# Design review: a nanobody against a TonB-dependent receptor plug domain-containing protein

The target, possibly a single domain, comes from a TonB-dependent receptor plug domain-containing protein of Portibacter lacus: MNPEPSVDLVGHLRKFSGVRINGQGRSAQVFIRSQNKGESKVAFFVDGKQMYSFADTYVLVSGTKLEYIEVLKDPGDVAFYGVRGSEGVINIKTR

The starting binder is a nanobody (VHH) of 124 residues: QVKLEESGGGSVQTGGSLRLTCAASGRTSGLYRMGWFRQAPGKEREFVSGIEWDSGITGYADSVKGRFTISRDNAKNTVDLQMNSLKPEDTAIYYCAAKVRVRPTLPGEFDSYWGQGTQVTVSS

The site on the target includes a strand carrying E67, Y68, I69 and E70, a helical stretch with G76, D77, A79, F80 and Y81, and a patch formed by H12, K15 and F16. It mixes acidic and aromatic side chains. Numbering runs sequentially along each chain and follows no antibody scheme.

All structures and outcomes here are computed predictions, and none comes from an experiment. Each design is made from and compared with the baseline, the best design up to that point.

1. P107I changes a CDR3 proline that rests against the target's F16. The design is predicted to bind better and becomes the baseline. I107 reaches target K15 as well as F16, and its neighbours L106 and G108 gain backbone hydrogen bonds to target I69. Binder D62 also gains a salt bridge to target R84, while L106 leaves target E67. Removing the rigid proline probably lets the loop pair with the target's strand.

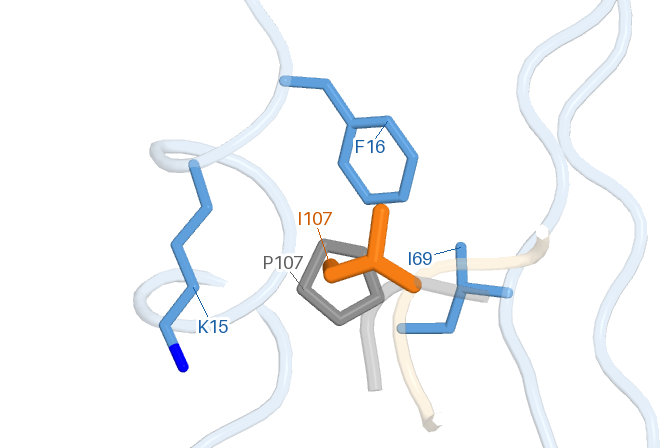
P107I, with the old side chain in gray, the new one in orange, and target residues K15, F16 and I69 in blue. Only one of the repeated predictions is pictured each time, with dashes for its possible hydrogen bonds; the text follows the consensus of the predictions, so the two can differ.

2. T105S removes a methyl group from a CDR3 residue that only grazes target E67 and Y68. Predicted binding is about the same, and the baseline stays. Serine sits just as loosely, so the methyl appears to contribute little.

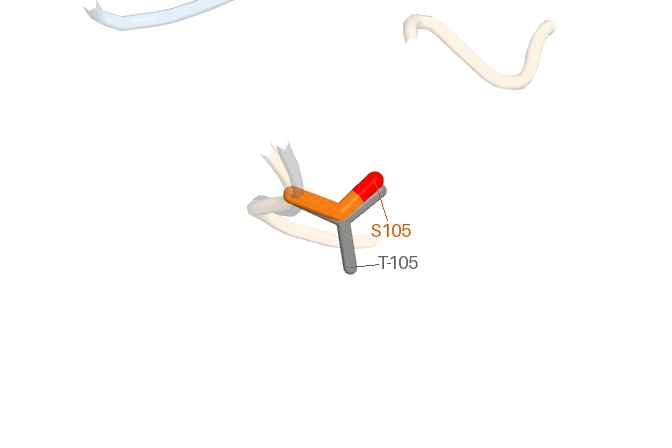
T105S, with no target residue near enough to draw.

3. I51R puts a long, charged side chain at a CDR2 position in marginal contact with target F80. The predicted effect is neutral, and the change is not kept. Arginine engages F80 no more closely, which suggests that this side chain has little part in the interface.

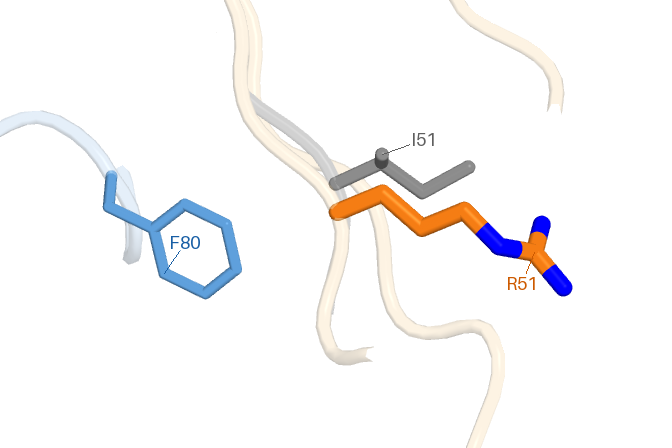
I51R beside target F80.

4. T105D places an acid at the CDR3 position that skims target E67 and Y68. Predicted binding is weaker, so threonine stays. The complex cannot be modelled reliably, leaving the new contacts unknown. Since serine is tolerated, the added charge is a plausible cause, perhaps through repulsion from E67.

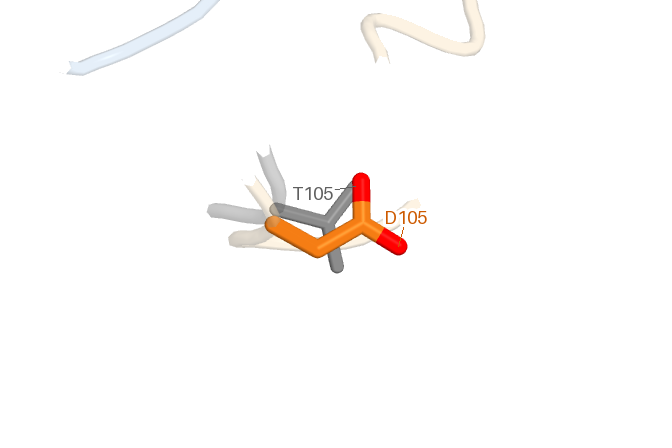
T105D, with no target residue within drawing range.

5. G50E, E52I and K99S come together. In CDR2, G50 lies at the edge of target F80 and E52 packs against it, while K99 in CDR3 forms salt bridges with target E70 and D77. This design is predicted to bind much worse and is dropped. No dependable pose emerges. Adding one acid, removing another and losing a lysine may upset the charge pairing around E70 and D77, but this design cannot separate the three effects.

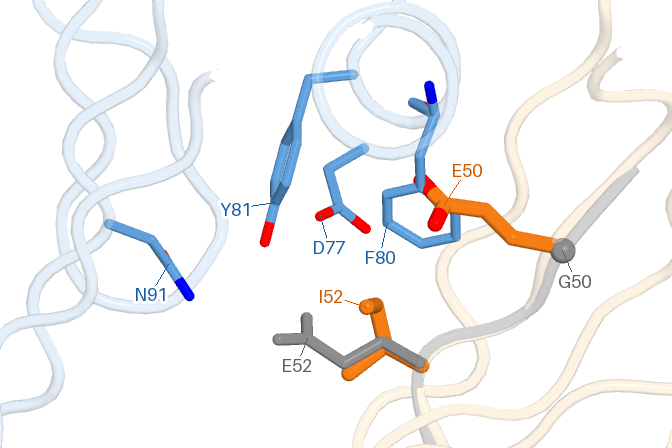
E52I and G50E laid onto the earlier design's pose, with target D77, F80, Y81 and N91.

6. R33N replaces a CDR1 arginine that forms salt bridges with target E70 and D77, lies against F80 and hydrogen-bonds to Y81. The predicted effect is negative, and arginine is retained. The binder's placement is uncertain, but a short, neutral asparagine is unlikely to reproduce those interactions.

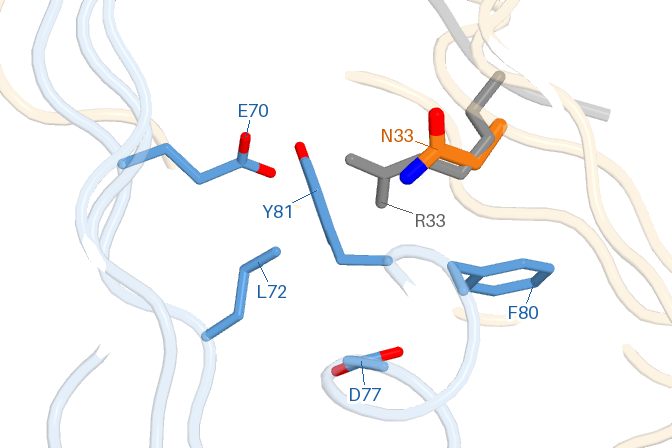
R33N with target E70, L72, D77, F80 and Y81.

7. Y32H alters a CDR1 tyrosine that packs against target Y68 and E70 and hydrogen-bonds to E70 and N91. Predicted binding is much stronger, making this the baseline. Histidine keeps the packing and the bond to E70 but loses the bond to N91, and binder I107 gains contact with target H12. A smaller ring may let the binder settle more comfortably, though the contacts do not explain so large a gain.

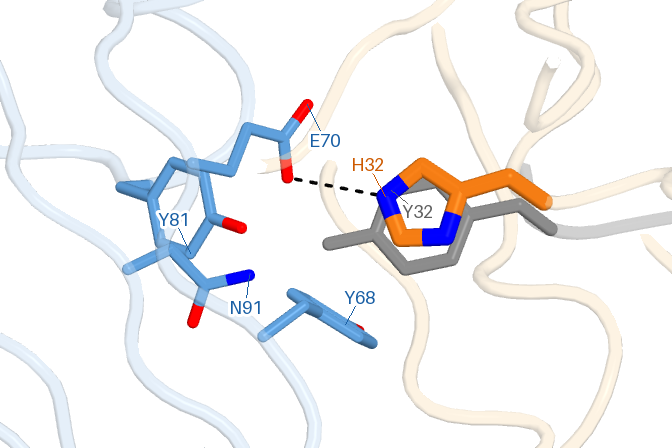
Y32H with target Y68, E70, Y81 and N91.

8. T105S returns on the baseline that now carries H32, where the threonine still only brushes target E67 and Y68. The design is predicted to bind about as well and is not adopted. Serine makes the same faint contacts. Binder I107 loses its contact with target H12, apparently at little cost.

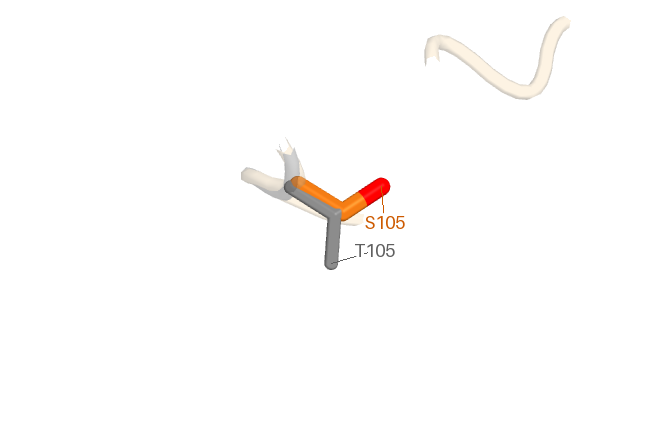
T105S, with no target residue close enough to appear.

9. P104R, T105S and L106V change three consecutive CDR3 residues. P104 has no stable target contact, and T105 is barely in reach of target E67 and Y68. L106 packs against target H12, L66, Y68 and I69 and shares a backbone hydrogen bond with I69. The predicted effect is positive, and all three enter the baseline. R104 forms a salt bridge with E67, S105 remains peripheral, and V106 keeps all the leucine's contacts except Y68. The new charge pair is a plausible reason, and T105S alone is neutral, but neither P104R nor L106V is tested separately.

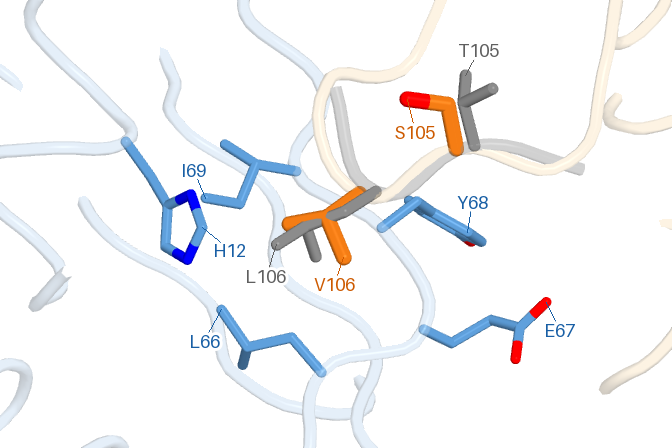
L106V and T105S with target H12, L66, E67, Y68 and I69.

10. R33H replaces the CDR1 arginine, which in this baseline pairs with target E70, packs against F80 and hydrogen-bonds to Y81. Predicted binding is much weaker, and the baseline stands. Histidine retains only the F80 contact. Binder K99 picks up a salt bridge to E70, and I107 loses target H12. Shorter and mostly uncharged, histidine probably cannot link E70 and Y81, and the lysine does not seem to compensate.

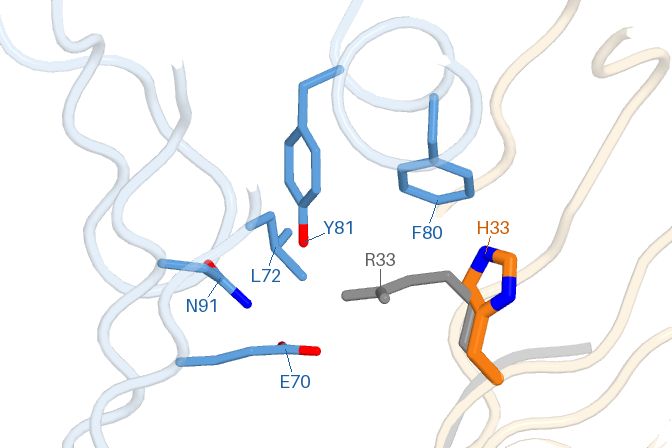
R33H with target E70, L72, F80, Y81 and N91.

11. G50E, now alone, adds a side chain where the CDR2 glycine scarcely meets target F80. The design is predicted to bind worse, so glycine stays. E50 packs against F80 but brings its negative charge near target D77. Binder R33 and E52 both lose their hydrogen bonds to target Y81, and E52 also leaves F80. Repulsion and crowding likely outweigh the added packing, and may account for part of the loss in design 5.

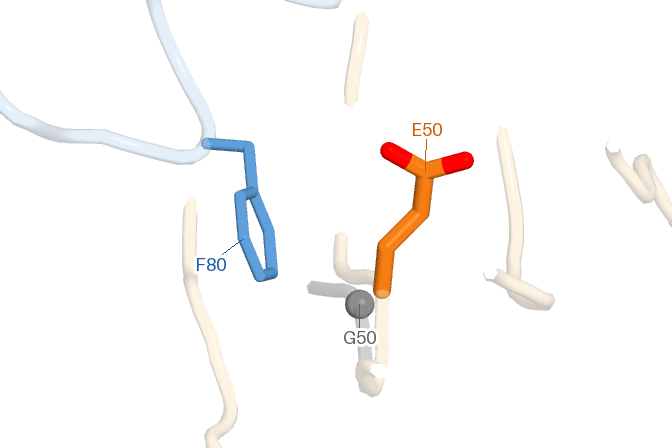
G50E beside target F80.

12. F110D exchanges a CDR3 phenylalanine lying against target Y68 and E70 for a small acid. The predicted effect is strongly negative, and the change is discarded. There is no reliable pose to inspect. The likely costs are lost aromatic packing and a negative charge near E70.

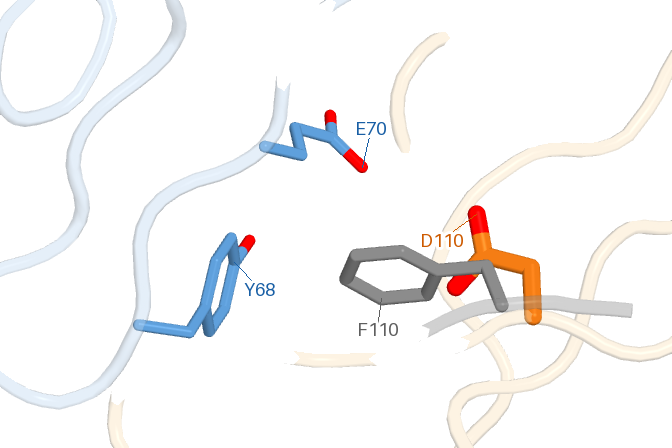
F110D with target Y68 and E70.

13. I107V shortens the CDR3 side chain that covers target H12, K15 and F16. Predicted binding is essentially unchanged, and the baseline keeps isoleucine. Valine holds K15 and F16 but no longer reaches H12, again suggesting that this contact is dispensable.

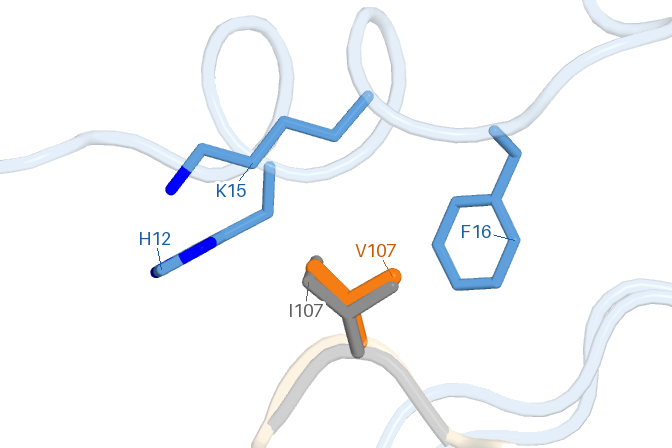
I107V with target H12, K15 and F16.

14. R33K, G59D and I107V span the three CDRs. Beforehand, R33 engages target E70, F80 and Y81, G59 grazes F80, and I107 touches target H12, K15 and F16. The combination is predicted to bind much worse and is not carried forward. K33 keeps the E70 salt bridge and packs against F80 and Y81, but lacks the hydrogen bond to Y81. D59 contacts F80 and bonds to the backbone of target G82, while V107 loses H12. Elsewhere, binder K99 gains a bridge to E70 and R101 loses its packing against target E67. Because I107V alone is neutral, suspicion falls on R33K, G59D or both.

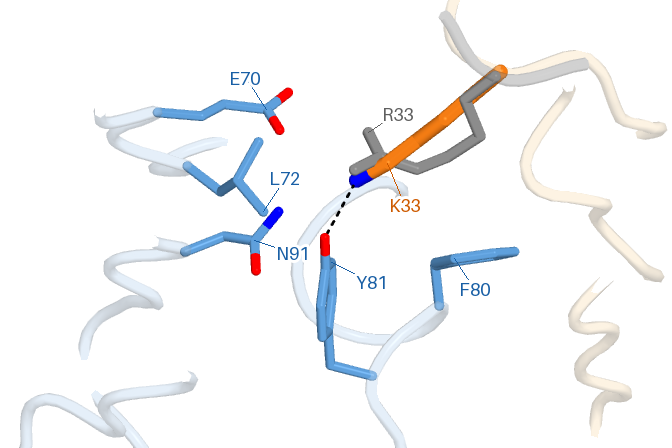
R33K with target E70, L72, F80, Y81 and N91.

15. V106I enlarges a CDR3 valine that sits against target H12, L66 and I69 and bonds to the I69 backbone. The predicted effect is negligible, so valine remains. Isoleucine makes the same contacts, suggesting that the position accepts aliphatic side chains of somewhat different sizes.

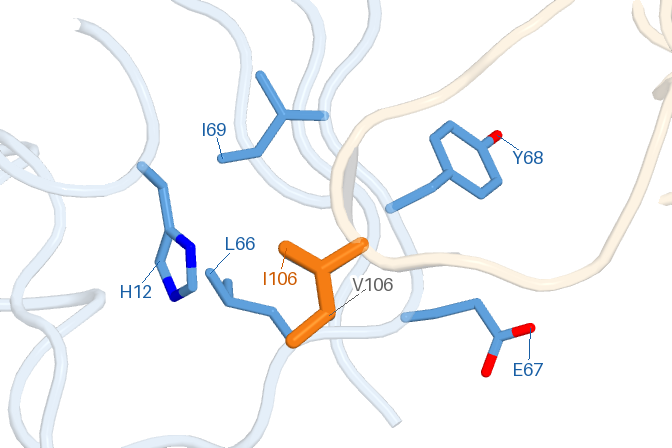
V106I with target H12, L66, E67, Y68 and I69.

16. R101L replaces a CDR3 arginine that packs against target E67 and Y68 and holds E67 through both a salt bridge and a hydrogen bond to its backbone. Predicted binding is far weaker, and arginine stays. Leucine keeps only the Y68 contact. Its hydrocarbon can mimic the arginine's stem, but losing the charged tip probably removes an important anchor on E67.

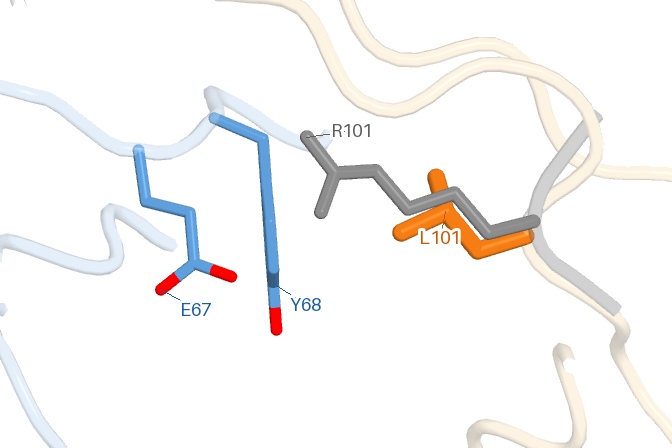
R101L with target E67 and Y68.

The best design overall is design 9, which carries Y32H, P104R, T105S, L106V and P107I. It is predicted to bind much better than the starting nanobody, and its interface is modelled with confidence.

Its sequence is: QVKLEESGGGSVQTGGSLRLTCAASGRTSGLHRMGWFRQAPGKEREFVSGIEWDSGITGYADSVKGRFTISRDNAKNTVDLQMNSLKPEDTAIYYCAAKVRVRRSVIGEFDSYWGQGTQVTVSS

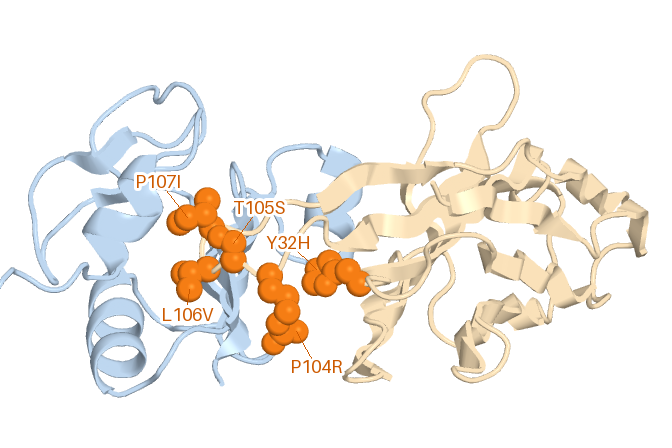
The whole final complex, with the target in pale blue, the binder in pale orange and the side chains that differ from the start as orange spheres.

The predictions favor a binder that meets this target's acids with positive charge. Binder R33 pairs with target E70 while engaging F80 and Y81, and binder R101 holds target E67. Every design that replaces either arginine is predicted to bind worse. Binder K99 and R104 add salt bridges to target D77 and E67 respectively, though their individual worth is untested.

Against target Y68 and E70, the predictions favor histidine over tyrosine at binder position 32 and phenylalanine over aspartate at 110. They also favor aliphatic residues at 106 and 107, where valine and isoleucine serve about equally, with the backbone of 106 and 108 bonded to target I69. Binder F37, F47, E52 and D62 complete the interface along the target's G76 to R84 stretch, but none is changed on its own. The choices to avoid, by these predictions, are proline at binder position 107, loss of the arginines at 33 and 101, and acidic side chains at 50, 105 or 110, each of which lies near an acid on the target.